Substitutions in a minibinder against a DUF1440 protein

The target was a DUF1440 domain-containing protein from Actinomycetota.

Target sequence: MTSLLRRAAAGVVAGVVGTLAMDAWTYRRQQDDGGPSFREWEFSSPSSFDDASAPGEMAQRVTDLVGVELPDRSAALATNVMHWLTGVSYGLSHAMFQHDRGVVAGGLATGLGAFAGSYTTLGAMGIYQPIWEYDRETLQQDLVTHLAFGLATGVAYRLVAGGDDAGDTDG

Starting binder sequence: ERPLHLSPTEAFLIRKAERRIPGAGRILRAALRKESFAEARADLDRRARAAGLSPEQIEALRGVAYDYYHPPPSI

A model of the two together, with the target as the first chain:
Amino acid sequence: MTSLLRRAAAGVVAGVVGTLAMDAWTYRRQQDDGGPSFREWEFSSPSSFDDASAPGEMAQRVTDLVGVELPDRSAALATNVMHWLTGVSYGLSHAMFQHDRGVVAGGLATGLGAFAGSYTTLGAMGIYQPIWEYDRETLQQDLVTHLAFGLATGVAYRLVAGGDDAGDTDG
Amino acid sequence: ERPLHLSPTEAFLIRKAERRIPGAGRILRAALRKESFAEARADLDRRARAAGLSPEQIEALRGVAYDYYHPPPSI
């Protein structure tokens, strides 16, 4: 596998692992009696875009920009695809911009970027309110969740990309 | 009655509901102060019926309330 292809594949895997880690973190923090199983929770099934969470609305806004109107029956597929595609996109961003950084520094940078990116893009789409309208506790919890994403992404990226860092610099 | 803290996702779902169902935000913000979904659903049902909402509208609000106590995966 070529170096560039390996780097891109590592980014994709890192984004998947980071997304799963973030979702597991979120799921564990909130379950009580009467909640869904992890599988039911992870793969949401809104019956229409009126019921879809932020990834579904984002998918709808993106396809509207290119002249495609998604039918309501696609709301579940669109929501799930956008959720995982966003995570993969940040994994590829990690591979592009954080390849040469240590696991922690690169992971935190990716996590901060994902946190800031969500408020920037979703705010621009009218899905999120301006960041100053959320209270401190909400922003801190959301930041921690994205940092968990970034750190898991950084670890996974290093394991898959073959660790081009400290081992290569002993000379 | 506890203070209501809304994540970005839940605030969005409430705004969507309010655009479709007049008074949804008021009903949800009152009901979601309960400690559990079961209690919130009971309070929501009472308020929604008193406001004259249809069964379809009440079911939509129950979905938003469920997502508050069991937030879906976000971005």

All structures and outcomes were computed rather than measured, with each effect judged by comparing predicted interfaces.

1. A11I and S74G were made together in the starting design, the first incumbent. Ala11, in helix 1, grazed target Gln129, and Ser74, in the C-terminal tail, hydrogen-bonded through its backbone to target His83. The modelled interaction was essentially unchanged, so neither was kept. Ile11 reached target Tyr134 and Gly74 retained the backbone bond, but binder Arg15 lost hydrogen bonds, perhaps cancelling any gain.

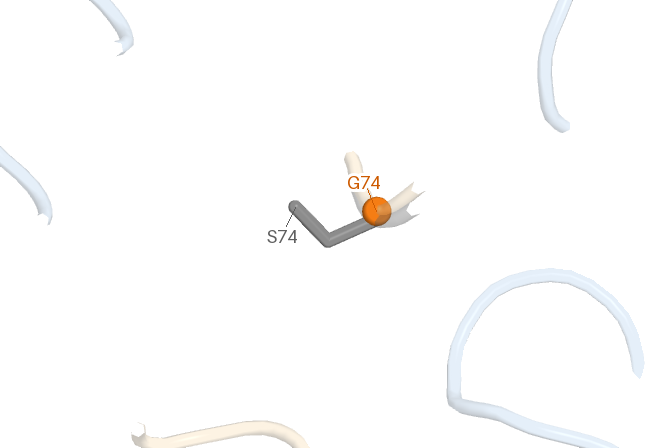
S74G is shown with the old side chain gray and the new residue orange; target residues, blue in other close-ups, are too distant to appear. These views use one predicted model apiece and draw its polar contacts as dashes; the discussion ignores those that don't recur across predictions.

2. P8A and K16L altered helix 1. Pro8 lay against target Tyr119, Tyr128, Tyr134 and Thr138, while Lys16 formed a salt bridge with target Glu57 and bonded to the target backbone at Phe49, Asp50 and Ala52. The modelled interaction became far weaker, and the binder could not be placed reliably. Lost packing, lost polar bonds or both could be responsible.

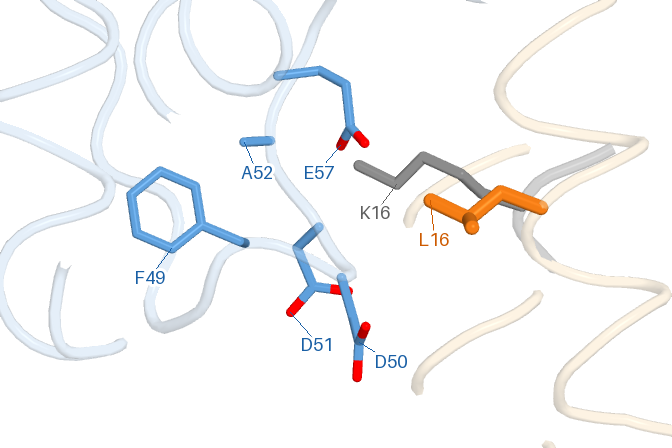
K16L is overlaid on the incumbent's pose, beside target Phe49, Asp50, Ala52 and Glu57.

3. P8I and P72D replaced the proline among the target's tyrosines and a tail proline resting on target Ser53. The result was a much weaker modelled interaction, with no dependable binding geometry. Proline restricts the backbone, so added flexibility may have mattered, but neither substitution was tested alone.

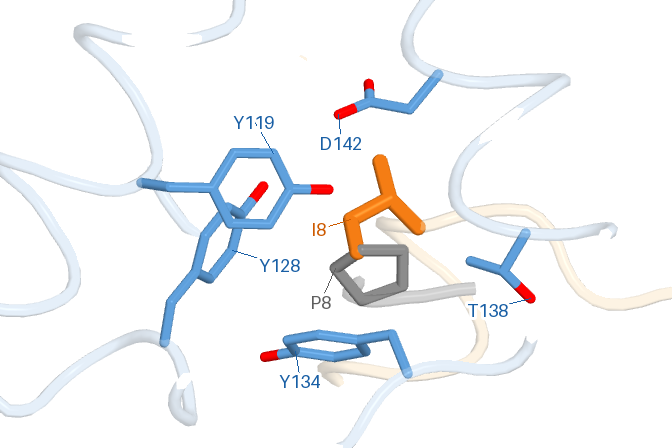
P8I is shown among target Tyr119, Tyr128, Tyr134, Thr138 and Asp142.

4. L6A and A11R changed Leu6, in the N-terminal loop, and Ala11, which only brushed target Thr138 and Gln129, respectively. The modelled interaction weakened sharply, leaving the binder's position uncertain. Such marginal contacts do not explain so large a loss.

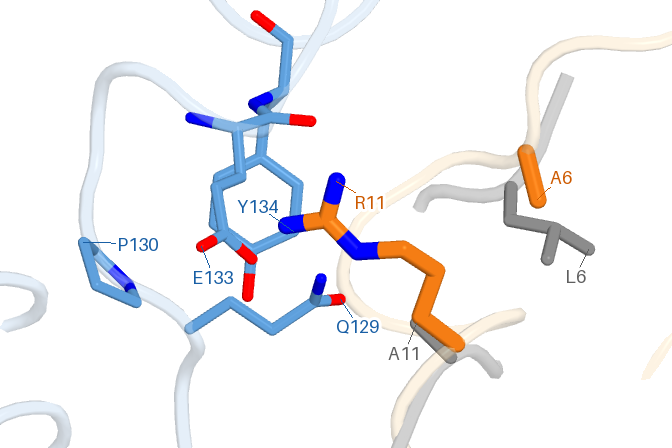
L6A and A11R are overlaid on the incumbent's pose, near target Gln129, Pro130, Glu133 and Tyr134.

5. H70F exchanged a tail ring that lay on target Asp32, Gly35 and Pro36. The modelled interaction held steady, and the incumbent stayed. Phe70 covered target Gly34, Gly35 and Pro36, suggesting that this loop accepted either flat ring.

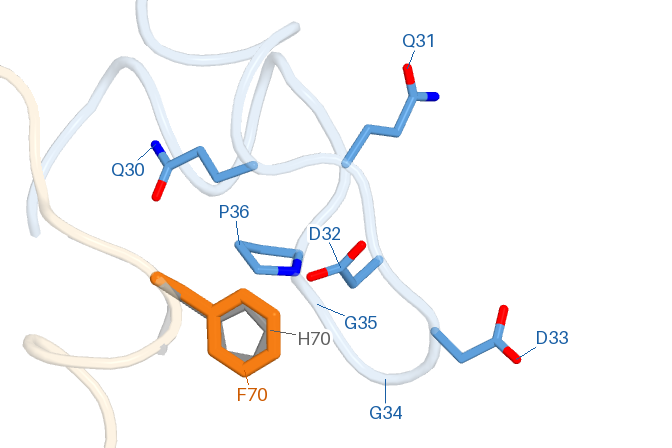
H70F is shown along the target loop from Gln30 to Pro36.

6. P71N replaced a tail proline whose backbone bonded to target Trp41. The modelled interaction got weaker. Asn71 kept that bond and added others to the target backbone at Thr26 and Arg29, but binder Pro73 lost contact with target His83. Proline's shaping of the tail may have been worth more than extra hydrogen bonds.

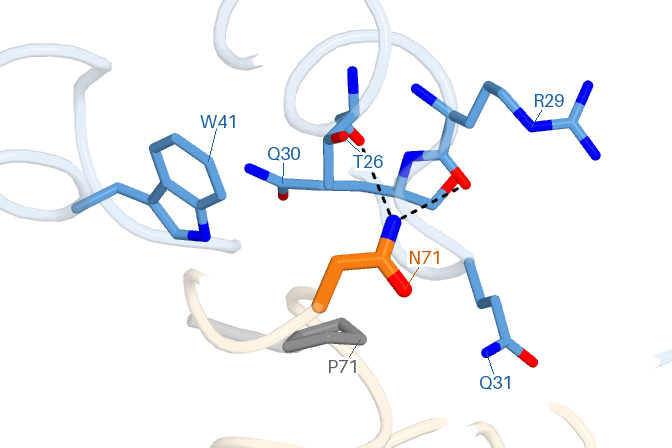
P71N is shown with target Thr26, Arg29 and Trp41.

7. R20F replaced a helix 1 arginine that formed a salt bridge with target Asp50. This alone made the modelled interaction far weaker, and no trustworthy arrangement emerged. The charge pairing was probably important, and a phenyl ring cannot supply it.

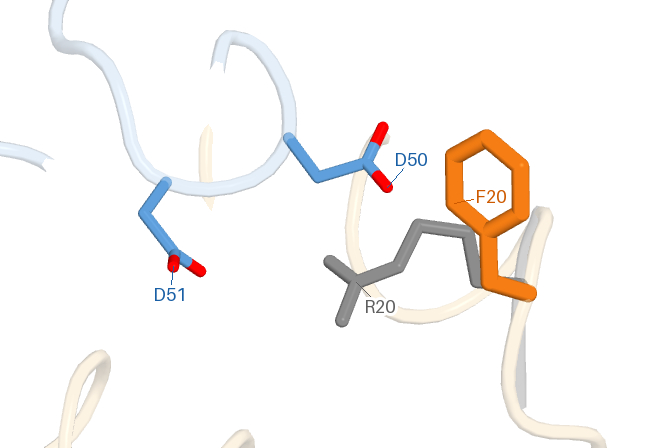
R20F is overlaid on the incumbent's pose, beside target Asp50 and Asp51.

8. F12K came with P73L. Phe12, in helix 1, touched target Glu57 and Ile127, and Pro73, in the tail, touched target Trp41, Glu42 and His83. The modelled interaction weakened greatly, and the binder's placement was unreliable. Putting a charge against nonpolar target Ile127 may have hurt, though the tail substitution could also be responsible.

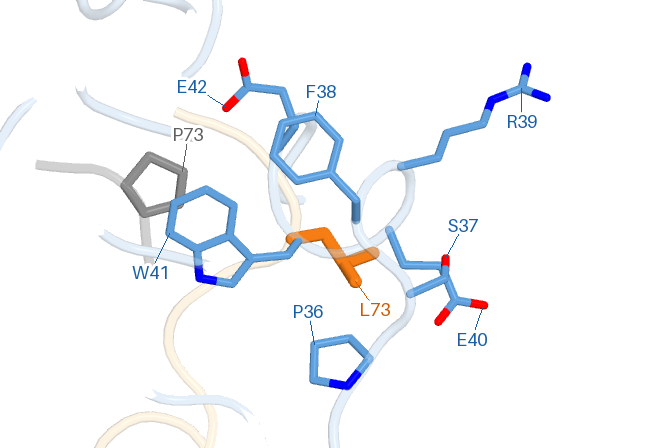
P73L is overlaid on the incumbent's pose, along target Pro36 to Glu42.

9. P8E put a carboxylate where Pro8 met the target's tyrosines. A far weaker modelled interaction followed, without a credible docking. This largely aromatic patch probably could not repay the cost of stripping water from a charged group.

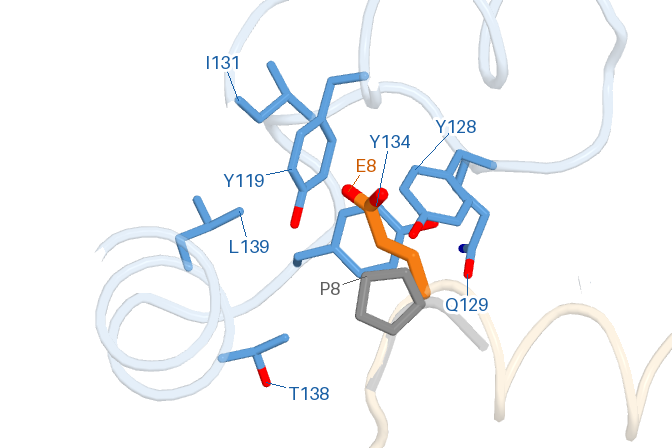
P8E is overlaid on the incumbent's pose, among target Tyr119, Tyr128, Tyr134 and Leu139.

10. L13Y enlarged a helix 1 residue that skimmed target Asp51, Ala52 and Ser53. The modelled interaction came out weaker. Tyr13 met target Ser53 and bonded to the backbone of target Ala54, but binder Arg15 lost its bond to target Gln129. The larger ring may have nudged the helix.

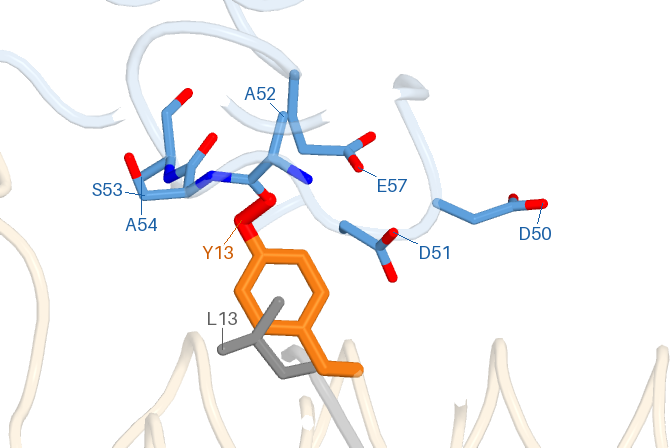
L13Y is shown beside target Asp51, Ala52, Ser53 and Ala54.

11. P73R and I75L altered the tail, where Pro73 lay on target Trp41, Glu42 and His83, and Ile75 on target Pro55 and Leu122. The modelled interaction got stronger, and this variant replaced the starting design as incumbent. Arg73 kept the proline's partners and added a salt bridge to target Glu42, packing against target Asp23, and hydrogen bonds to target Asn80 and the target backbone at Glu42 and Ser45. Leu75 reached further, to target Met58 and Thr86. Charge complementarity and fuller nonpolar packing may both have helped, but their shares could not be separated.

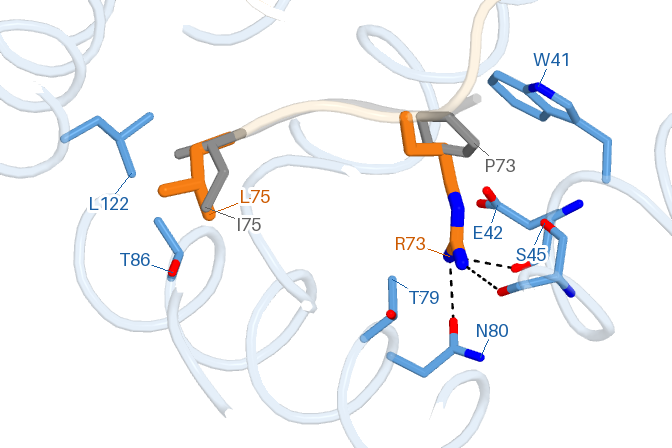
P73R and I75L are shown with target Trp41, Glu42, Ser45, Asn80, Thr86 and Leu122.

12. R15V and F37K were made in the new incumbent. Arg15, in helix 1, bonded to target Gln129 and the target backbone at Gly126 and Ile127, while Phe37, in helix 3, bonded through its backbone to target Asp32. The pair weakened the modelled interaction. Val15 made no lasting contact, Lys37 only grazed the target, and binder Tyr66 and His70 lost contacts too. Valine cannot replace arginine's hydrogen bonds, but either site could account for the loss.

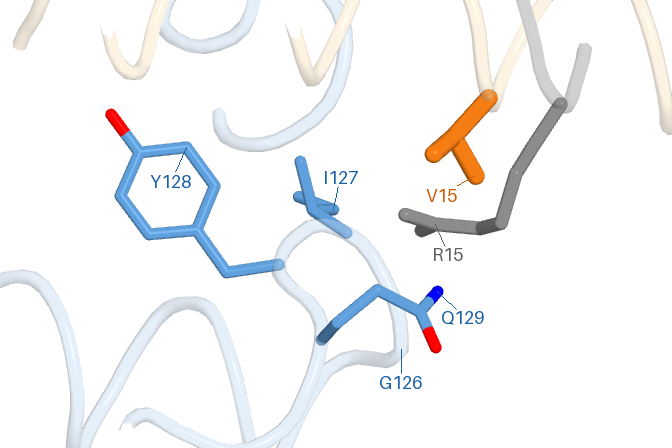
R15V is shown beside target Gly126, Ile127, Tyr128 and Gln129.

13. A11Y replaced the small helix 1 residue at the edge of target Gln129. With it the modelled interaction grew stronger, and it was carried forward. Tyr11 lay against target Tyr134 and Thr138, and binder Pro8 gained contact with target Asp142. The broad ring probably covered surface beyond alanine's reach; isoleucine, tried earlier with S74G, had packed against Tyr134 alone.

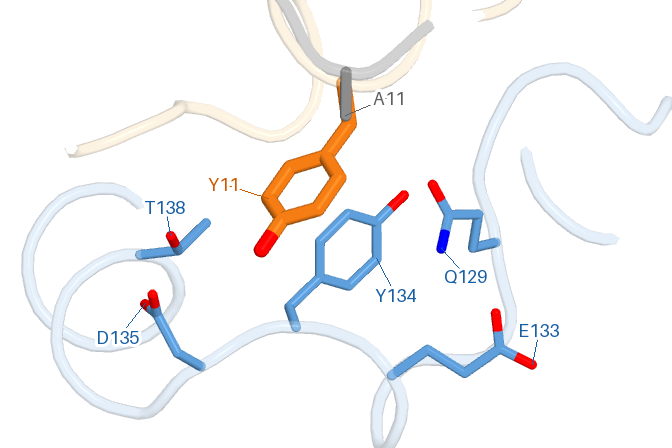
A11Y is shown with target Gln129, Tyr134, Asp135 and Thr138.

14. H5D was paired with P8F. His5, in the N-terminal loop, touched target Glu137, and Pro8 sat against the target's tyrosines, Thr138 and Asp142. The modelled interaction was far weaker, and both were discarded. Yet Asp5 formed a salt bridge with target Arg29 and bonded to target Gln141, while Phe8 added target Leu139. Binder Thr9 and Arg73 each lost a contact, but that hardly explains the size of the drop.

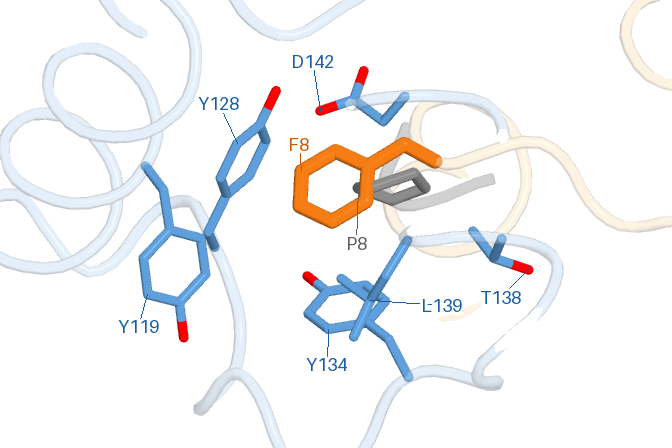
P8F is shown among target Tyr119, Tyr128, Tyr134, Leu139 and Asp142.

15. F37V shrank the helix 3 residue whose backbone bonded to target Asp32. The modelled interaction weakened. Val37 had no persistent target contact, and binder Arg2 lost its bond to target Gln31. Since lysine had also lost the backbone bond, the phenyl ring may have helped hold this part of the binder in position.

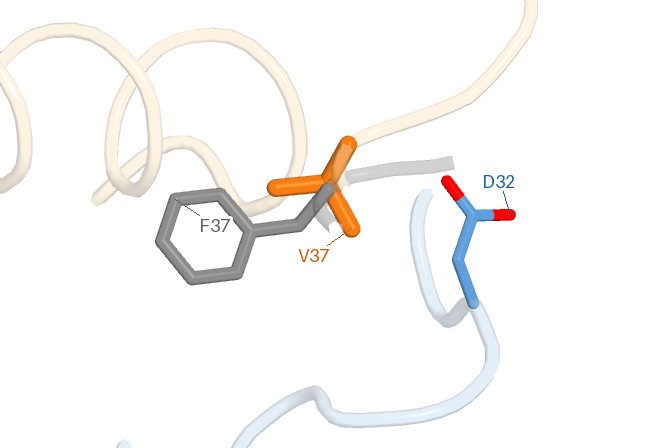
F37V is shown near target Asp32.

16. P8F and T9E changed neighbours in helix 1, where Pro8 faced the target's tyrosine patch and Thr9 touched target Ser53. Together they strengthened the modelled interaction and entered the incumbent. Phe8 gave up target Tyr119 but gained target Leu139, and Glu9 hydrogen-bonded to target Tyr128 and the backbone of target Ala54. Because P8F had fared very differently beside H5D, its partner probably mattered, and the ring alone cannot take the credit.

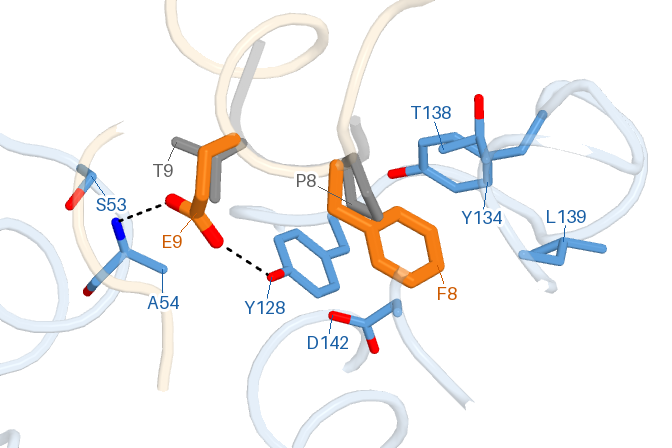
P8F and T9E are shown with target Ser53, Ala54, Tyr128, Tyr134 and Leu139.

17. F8L and P72L replaced the ring in the target's tyrosine patch and the tail proline on target Ser53. The modelled interaction became much weaker. Leu8 no longer reached target Leu139, Leu72 still touched Ser53, and binder Arg15, Ser36 and Tyr68 lost contacts, although others formed elsewhere. A less filled patch or a looser tail could explain the result.

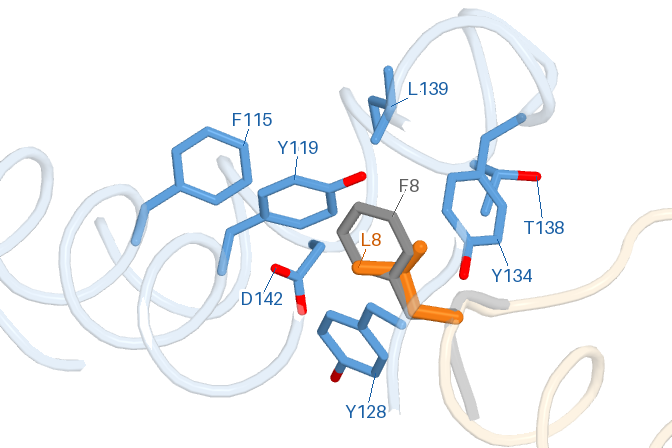
F8L is shown among target Phe115, Tyr119, Tyr128, Tyr134 and Leu139.

18. S7L accompanied R19Q. Ser7, just before helix 1, lightly touched target Thr138 and Gln141, and Arg19, within that helix, lay near the like charge of target Arg61. The modelled interaction was far weaker, with no reliable placement. The contacts do not explain this, though a serine at the start of a helix often caps it, which leucine cannot do.

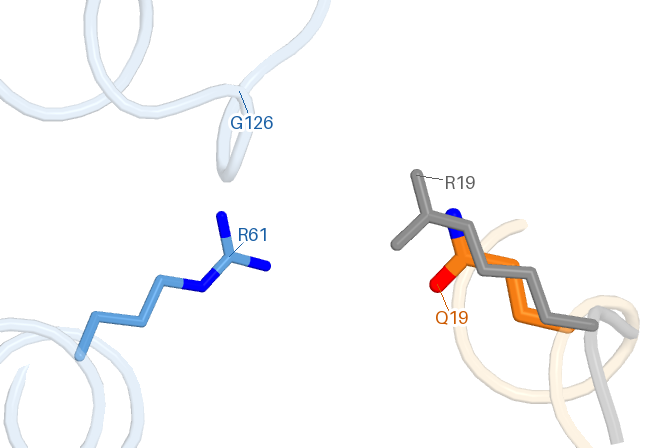
R19Q is overlaid on the incumbent's pose, near target Arg61 and Gly126.

The best design overall came from trial 16 and carried P8F, T9E, A11Y, P73R and I75L. Its modelled interaction was far stronger than the starting design's, and its interface was predicted with confidence.

Final binder sequence: ERPLHLSFEEYFLIRKAERRIPGAGRILRAALRKESFAEARADLDRRARAAGLSPEQIEALRGVAYDYYHPPRSL

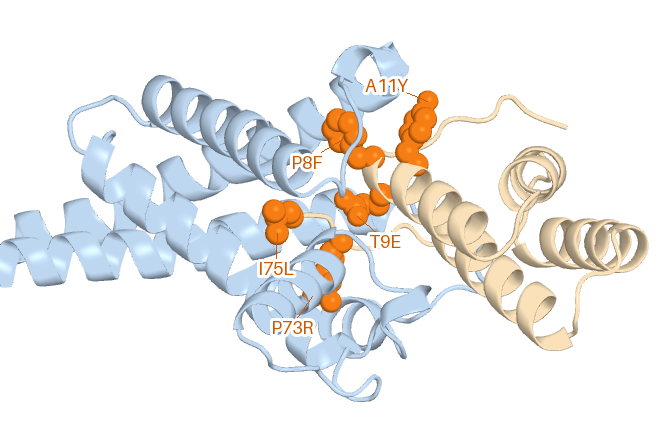
The final complex is shown with the target pale blue, the binder pale orange and the substituted side chains as orange spheres.

The predictions favored a binder that engaged this target mainly through helix 1 and the C-terminal tail. In helix 1, they favored aromatic rings at positions 8 and 11 against the target's tyrosine patch, with Phe8 accompanied by the hydrogen-bond acceptor Glu9. Binder Phe12 supplied packing, Arg15 bonded to the target loop around Ile127, and positive Lys16 and Arg20 paired with target Glu57 and Asp50. Of these retained residues, only Arg20 was tested alone.

In the tail, the predictions favored Arg73 against target Glu42 together with Leu75 in the nonpolar site around target Met58 and Leu122. Histidine and phenylalanine served about equally at position 70, and proline was preferred to asparagine at 71. The predictions argued against a negative charge at binder position 8, a tyrosine at 13, and the loss of Arg20 or Phe37. Paired substitutions also suggested caution in replacing Pro72 or altering the loop before helix 1. New contacts alone were a poor guide, since several variants gained them while the modelled interaction weakened.